Student: The target is a DUF4878 domain-containing protein from Acidithiobacillus, possibly just one domain of it.

Target sequence: MKSARKTVAAAAVVLALGGCSVSPNASPDASVQAYVQDLIAQDYKGLNRVLYLGPKSEYSAADYQSMDQKLEAFSRGLAAKVAAHGGLERVKILNVQKEKQDDQEVARVTFVLIGKDGKQVDVPSTLVTIHTKEGWKVNPMAS

Starting nanobody: EVQLVESGGGLVQAGGSLRLSCVASGITSKLLTYAWYRQPPGNERDWVATIFLNFTDPADSVKGRFTVSRDNAKNTLYLQMNSLEPEDTATYYCWDDDRKIWGQGTLVTVSS

Predicted complex (target, then binder):
Amino acid sequence: MKSARKTVAAAAVVLALGGCSVSPNASPDASVQAYVQDLIAQDYKGLNRVLYLGPKSEYSAADYQSMDQKLEAFSRGLAAKVAAHGGLERVKILNVQKEKQDDQEVARVTFVLIGKDGKQVDVPSTLVTIHTKEGWKVNPMAS
Amino acid sequence: EVQLVESGGGLVQAGGSLRLSCVASGITSKLLTYAWYRQPPGNERDWVATIFLNFTDPADSVKGRFTVSRDNAKNTLYLQMNSLEPEDTATYYCWDDDRKIWGQGTLVTVSS
Repeated sequence: MKSARKTVAAAAVVLALGGCSVSPNASPDASVQAYVQDLIAQDYKGLNRVLYLGPKSEYSAADYQSMDQKLEAFSRGLAAKVAAHGGLERVKILNVQKEKQDDQEVARVTFVLIGKDGKQVDVPSTLVTIHTKEGWKVNPMAS
Repeated sequence: EVQLVESGGGLVQAGGSLRLSCVASGITSKLLTYAWYRQPPGNERDWVATIFLNFTDPADSVKGRFTVSRDNAKNTLYLQMNSLEPEDTATYYCWDDDRKIWGQGTLVTVSS
């Protein structure tokens, strides 16, 4: 089946992050919020700005080829879970634990997704973020 | 040659916990997708949970009770199983979704 990639014009929930434009790289929790919202909206340009995969030399061409497909599949799954709750109300940050590893700042962000029905979409999740020279990014490779 | 070896199965009382491990040998990539499956006695193999990078997706039947995780430094996938029920009795298999390789399985028996 050949069709144009459907852009879900799910309103990127304009973040109620205090009424000012906030860079998705400004803080650990901002990067996690942007990551989740970009996944649900299938905004892969946005995802590229907030994902840290480390040096390109660690990945084969086959690794990169499969990444987009796997992210697309994962984003469809997440979007379906969120849709079962009427859409995403917000990403609720539960904890931000900052630490240093070598020369780099990292932070563990624990969060839960709240649907428009007011319920938790899924159990809480934790993501590791890393402070790069471009700001904070989600490091999906860290545990 | 890539091999997957599960461990940690055994007999446990209902309400108990177990942690399963799956060690991947050979050349690995951080971008591999792994999953846990289980096969109850006399039944088909059922999906339990998937992990890609550190993103996880548990099946509805185990959500909130089972947690999948990985330790990339050890090339090891984990399944933490809590609040076990007799219906969780099965042989648990580790699956490499990229290379289409099964582990040999580890038996979990949950007694009432």

Where is the site?

Tutor: It is mostly helical, with neighboring loops and a little strand. All outcomes here are predictions, drawn from modeled target–binder complexes rather than measurements. Numbering runs sequentially along each chain, without an antibody scheme. Each variant is compared with the parent sequence, the best design so far.

Student: What do L31R in the nanobody's CDR1 and F55V in CDR2 do?

Tutor: The starting nanobody has no reliable placement, so neither old residue has known partners. The pair is predicted to be deleterious. The variant's placement is also uncertain, and the parent sequence stays.

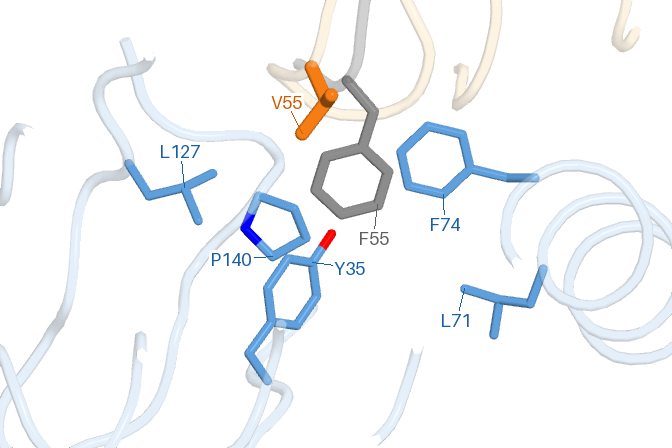
F55V near target Tyr35, Leu71 and Phe74, with the old side chain gray, the new one orange and target residues blue. Throughout, dashed lines are the polar contacts of just the one model drawn; the description keeps to bonds found in a majority of the models.

Student: And S29I in CDR1 with L53I in CDR2?

Tutor: Again the old contacts are unknown. These swaps are predicted to be deleterious and are dropped. Both add branching near the backbone, but no trustworthy complex shows whether that matters.

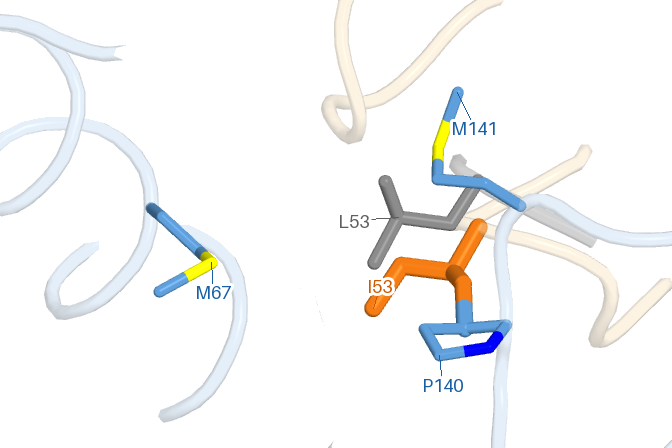
L53I near target Met67, Pro140 and Met141.

Student: What about F52S, L53D and T56V, all in CDR2?

Tutor: A deleterious effect is predicted, so they are discarded. Stripping two hydrophobic side chains may remove useful binding surface, though neither design settles on the target.

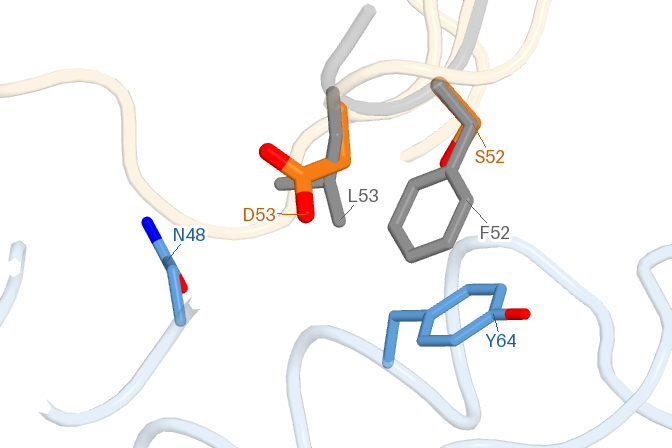
F52S and L53D, with the old binder overlaid on the new pose, near target Asn48 and Tyr64.

Student: Suppose we combine L31T, F55V and D57K, which reverses a CDR2 charge.

Tutor: That is predicted to be deleterious too, and isn't kept. F55V recurs, but with other swaps and no dependable contacts, it can't be singled out.

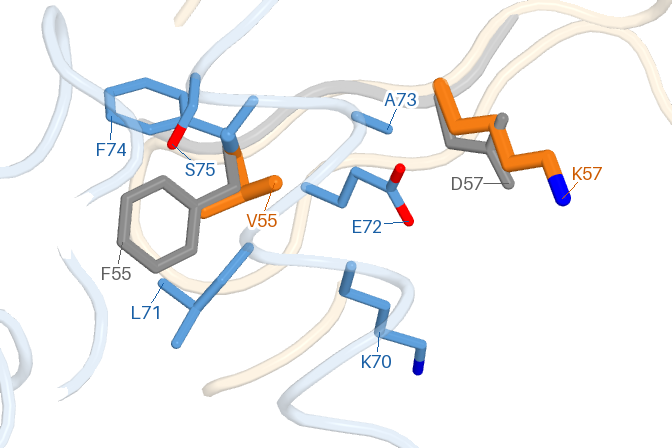
F55V and D57K, with the old binder overlaid on the new pose, near target Lys70, Leu71 and Phe74.

Student: How about S29R, K30Y and L53T?

Tutor: These enlarge two CDR1 residues and shrink one in CDR2. The set is predicted to be deleterious, with no credible interface to explain why. The starting design remains the parent sequence.

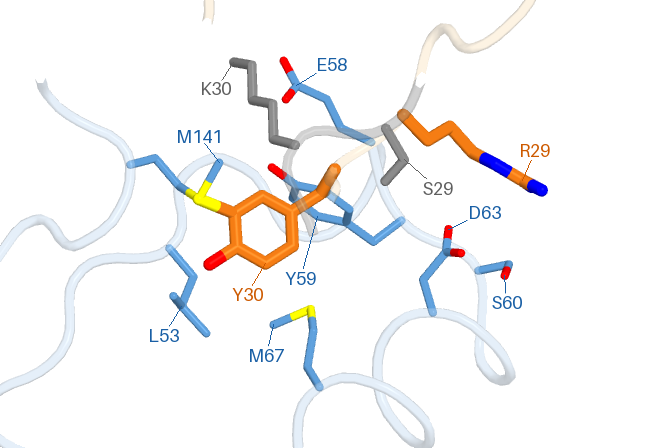
K30Y and S29R near target Glu58, Tyr59 and Asp63.

Student: What happens with S29H and L32F in CDR1, plus N54S in CDR2?

Tutor: From that same unplaced start, the combination is predicted to be beneficial and becomes the parent sequence. A defined interface appears. His29 rests against target Glu58 and Tyr59, and Phe32 against target Leu53, Tyr59, Asp63, Met67 and Met141. Ser54 hydrogen-bonds to target Tyr35 and touches Pro140. Ring packing and a compact polar residue plausibly anchor the two loops, but the credit is shared.

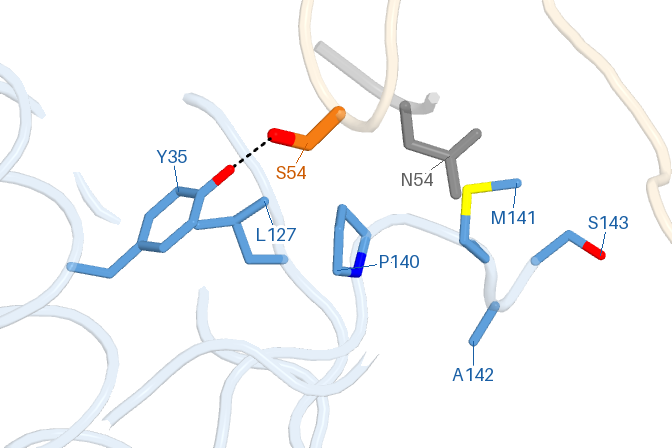
N54S near target Tyr35, Pro140 and Met141.

Student: Now F32L, with D97T and D98E in CDR3?

Tutor: Phe32 occupies that largely hydrophobic patch. Both aspartates form salt bridges with target Lys70, and Asp98 hydrogen-bonds to target Ser66. The variant is predicted to be neutral, so the parent sequence stands. Leu32 keeps most of the packing. Thr97 disengages, while Glu98 retains the bridge and hydrogen bond but approaches the like-charged target Asp63. New contacts, including a hydrogen bond from binder Thr33 to Lys70, may compensate.

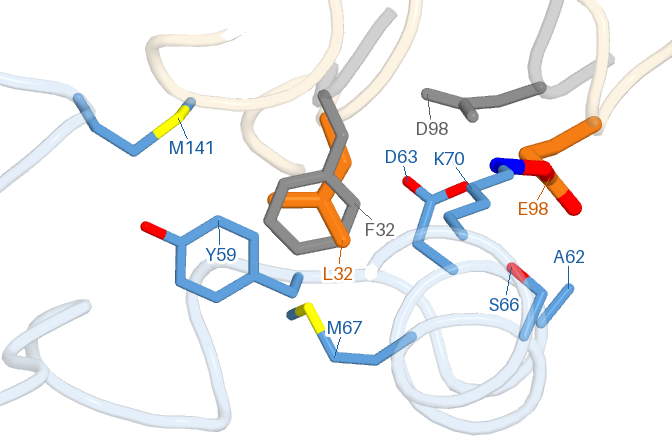
F32L and D98E near target Tyr59, Asp63, Met67 and Lys70.

Student: What if F32N accompanies L53F?

Tutor: Phe32 covers the patch around target Tyr59, and binder Leu53 lies against target Met67 and Pro140. Together the swaps are predicted to be neutral and aren't adopted. The pose shifts, leaving Asn32 only grazing target Lys70, while Phe53 additionally reaches target Leu53, Leu71 and Met141. Packing gained by CDR2 may offset what position 32 loses.

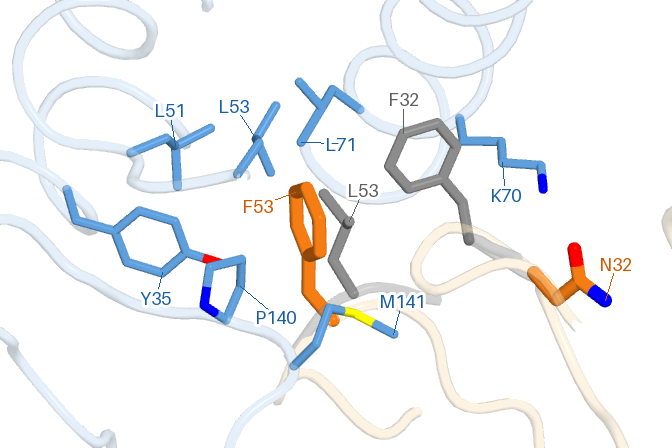
L53F and F32N near target Leu53, Lys70, Leu71 and Met141.

Student: And H29L, F52I and S54V?

Tutor: His29 contacts target Glu58 and Tyr59, Phe52 sits against target Met67, Lys70, Leu71 and Phe74, and Ser54 bonds to target Tyr35. This set is predicted to be strongly deleterious and is rejected. No convincing pose survives. Losing two rings and a hydroxyl probably disturbs both loops' fit.

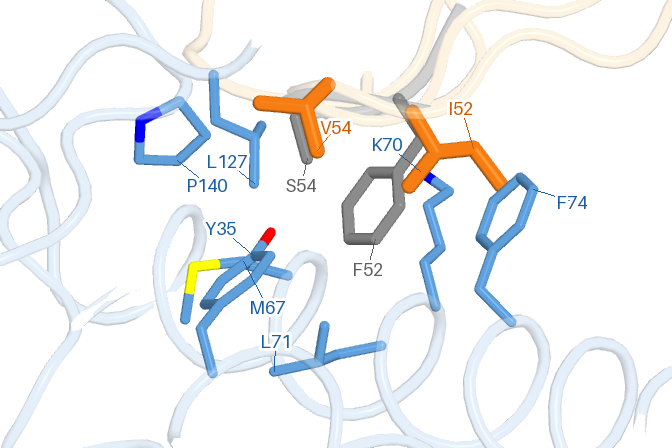
F52I and S54V, overlaid on the earlier pose, near target Tyr35, Leu71 and Phe74.

Student: What about L53N with D97K and R99Y in CDR3?

Tutor: Binder Leu53 touches target Met67 and Pro140. Asp97 pairs with target Lys70, and Arg99 with target Asp63. The prediction is strongly deleterious, so nothing carries forward. The placement becomes unreliable. Lys97 could repel Lys70, which is harsher than merely removing the acid, and asparagine seems ill suited to a greasy surface.

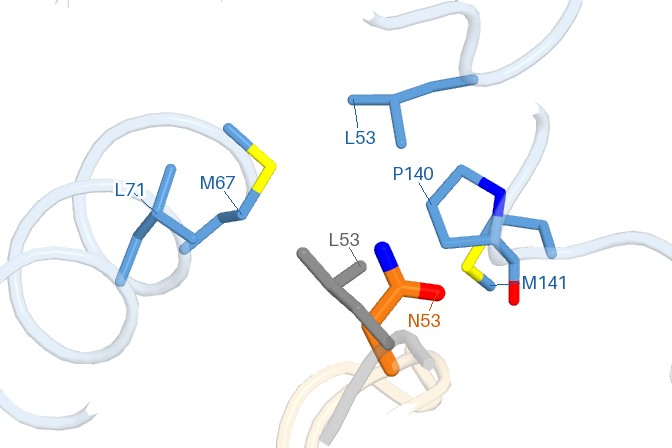
L53N, overlaid on the earlier pose, near target Met67, Pro140 and Met141.

Student: Within CDR2, how do T50Q, L53E and F55Y fare?

Tutor: Thr50 has no stable partner, Leu53 has its nonpolar contacts, and Phe55 nestles against target Tyr35, Leu39 and Phe74. They are predicted to be strongly deleterious and are set aside. The interface is no longer well defined, perhaps because burying a charge and an extra hydroxyl there means shedding water for little return.

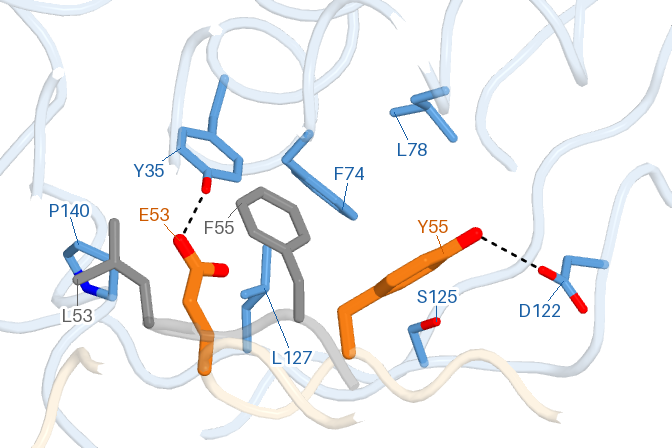
F55Y and L53E near target Tyr35, Phe74 and Pro140.

Student: What do K30L and T33E do in CDR1?

Tutor: Lys30 lies along target Glu58 and Tyr59, and Thr33 touches target Lys70. The pair is predicted to be beneficial, giving a new parent sequence. Glu33 adds a salt bridge to Lys70, while Leu30 only brushes target Tyr59 and Met141. His29 and Ser54 gain hydrogen bonds to the target backbone, although Arg99 loses its bridge. Charge pairing is a likely contributor, but it isn't isolated.

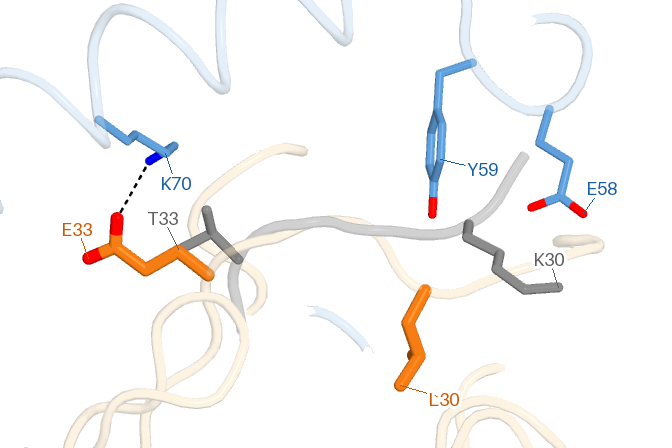
K30L and T33E near target Glu58, Tyr59 and Lys70.

Student: Consider L31F, F52A and F55M.

Tutor: Leu31 meets target Tyr59 and Asp63. Phe52 and Phe55 both press on target Phe74, with further contacts including Leu71 and Tyr35, respectively. Here the effect is predicted to be strongly deleterious, and the parent sequence holds. The nanobody has no dependable pose, probably because alanine and flexible methionine can't replace the two CDR2 rings.

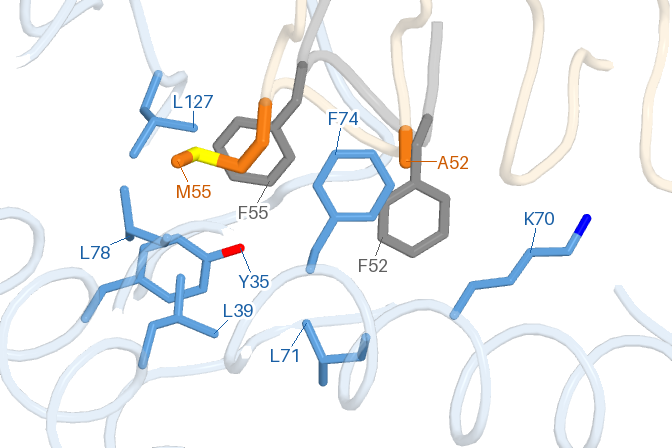
F55M and F52A near target Tyr35, Leu71 and Phe74.

Student: And S54G with D57E?

Tutor: Ser54 now touches target Pro140 and hydrogen-bonds to its backbone, while Asp57 has no lasting contact. These swaps are predicted to be beneficial, and both enter the parent sequence. Gly54 makes only glancing contact, but the longer Glu57 forms a salt bridge with target Lys81. The backbone of binder Leu53 bonds to target Tyr35, and Phe55 regains target Leu39. The extra reach, a more flexible loop, or both could be responsible.

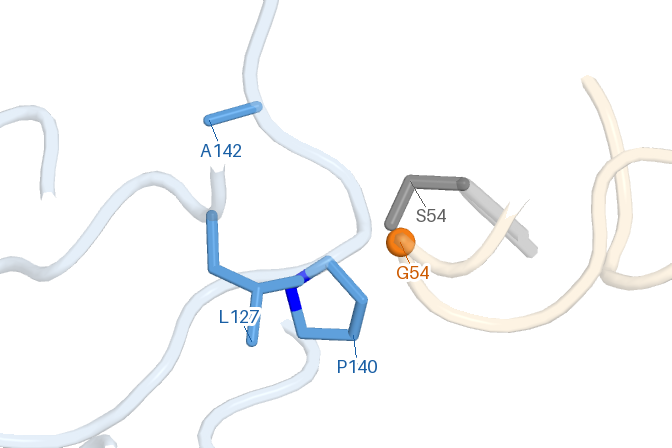
S54G near target Leu127, Pro140 and Ala142.

Student: What about H29S and E33T, restoring two starting residues?

Tutor: His29 lies against target Glu58 and Tyr59 and bonds to the Glu58 backbone, while Glu33 bridges to target Lys70. Reverting them is predicted to be strongly deleterious, so both stay. The pose becomes uncertain. Earlier designs keep a pose with Thr33, which suggests that His29 matters, though the background has changed.

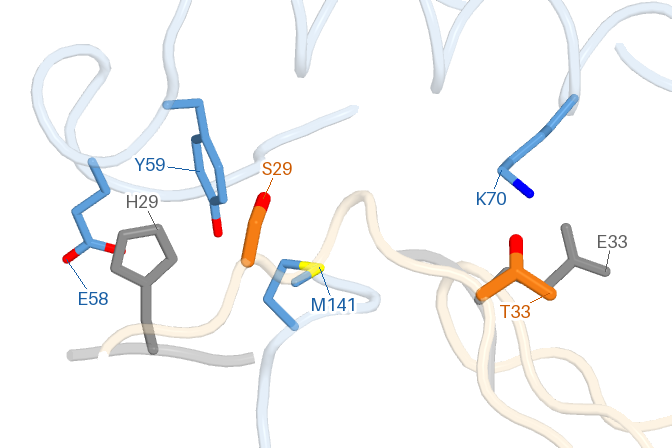
H29S and E33T, overlaid on the earlier pose, near target Glu58, Tyr59 and Lys70.

Student: How do L31F, G54S and P58Y work together?

Tutor: Leu31 contacts target Tyr59 and Asp63, Gly54 skims the surface near target Pro140, and binder Pro58 has no steady partner. The trio is predicted to be beneficial and becomes the parent sequence. Phe31 keeps leucine's partners, possibly covering them better, so its earlier appearance was probably spoiled by the CDR2 swaps. Ser54 hydrogen-bonds to target Tyr35 and the Pro140 backbone. Tyr58 stays unengaged, so contacts don't explain any role it has. Since both glycine and serine appear in improved variants, small size may be what position 54 needs.

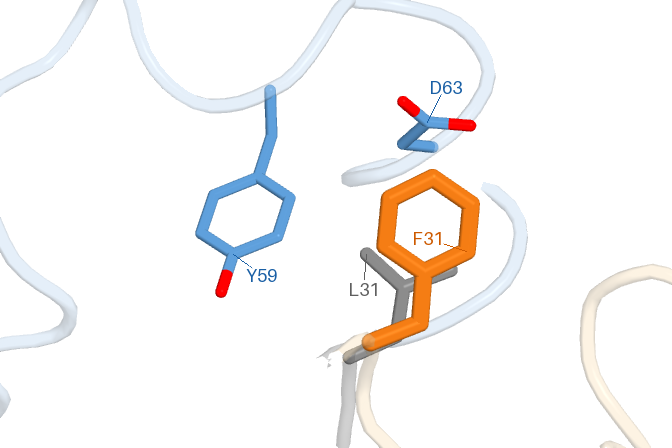
L31F near target Tyr59 and Asp63.

Student: And T50V, L53W and F55M?

Tutor: Thr50 grazes target Phe74, binder Leu53 contacts target Met67, Pro140 and Met141, and Phe55 contacts target Leu39, Phe74 and Leu78. This variant is predicted to be deleterious and isn't retained. Val50 has no steady contact. Trp53 spreads further, reaching target Tyr35 and Leu71, but Met55 keeps only Phe74, and Ser54 loses its bond to Tyr35. Tryptophan may crowd its neighbor while methionine leaves the patch underfilled.

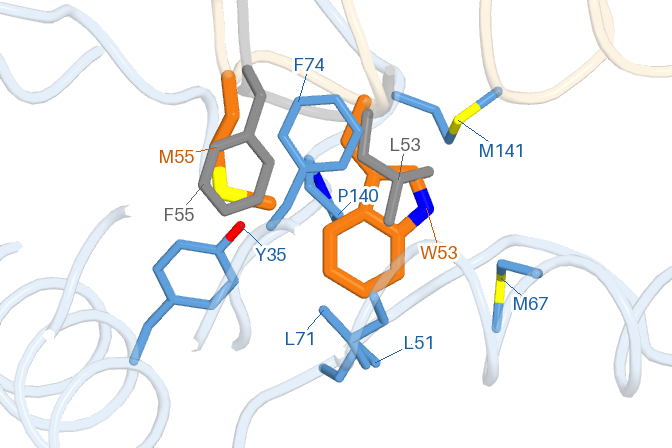
L53W and F55M near target Tyr35, Met67, Phe74 and Pro140.

Student: Which design is best overall?

Tutor: The one carrying S29H, K30L, L31F, L32F, T33E, N54S, D57E and P58Y. It is predicted to bind far better than the start, with a confidently modeled interface.

Final sequence: EVQLVESGGGLVQAGGSLRLSCVASGITHLFFEYAWYRQPPGNERDWVATIFLSFTEYADSVKGRFTVSRDNAKNTLYLQMNSLEPEDTATYYCWDDDRKIWGQGTLVTVSS

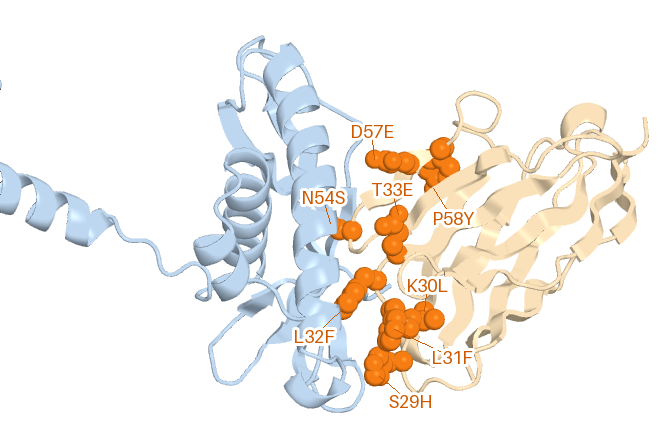
The whole final complex, with the target pale blue, the binder pale orange and side chains that differ from the start as orange spheres.

Student: So what does this target want from a binder?

Tutor: The predictions favor hydrophobic packing bordered by acids. In CDR1, that means histidine at 29 against target Glu58 and Tyr59, and phenylalanines at 31 and 32 around target Tyr59 and Asp63, though 32 shows some tolerance. In CDR2, they favor phenylalanines at 52 and 55 around target Phe74, a moderately sized hydrophobic residue at 53, and a small residue at 54, where serine can bond to target Tyr35.

Binder Glu33, Asp97 and Asp98 complement target Lys70, while framework Arg70 and Asn72 add contacts at target Met141. The binder's Glu57 is less clearly important, since its bridge is absent from the final interface.

The predictions disfavor variants that give up the CDR2 rings, put polar or charged residues or bulky tryptophan at 53, or place a positive charge facing target Lys70. Because swaps always come in groups, each single-position preference remains an inference.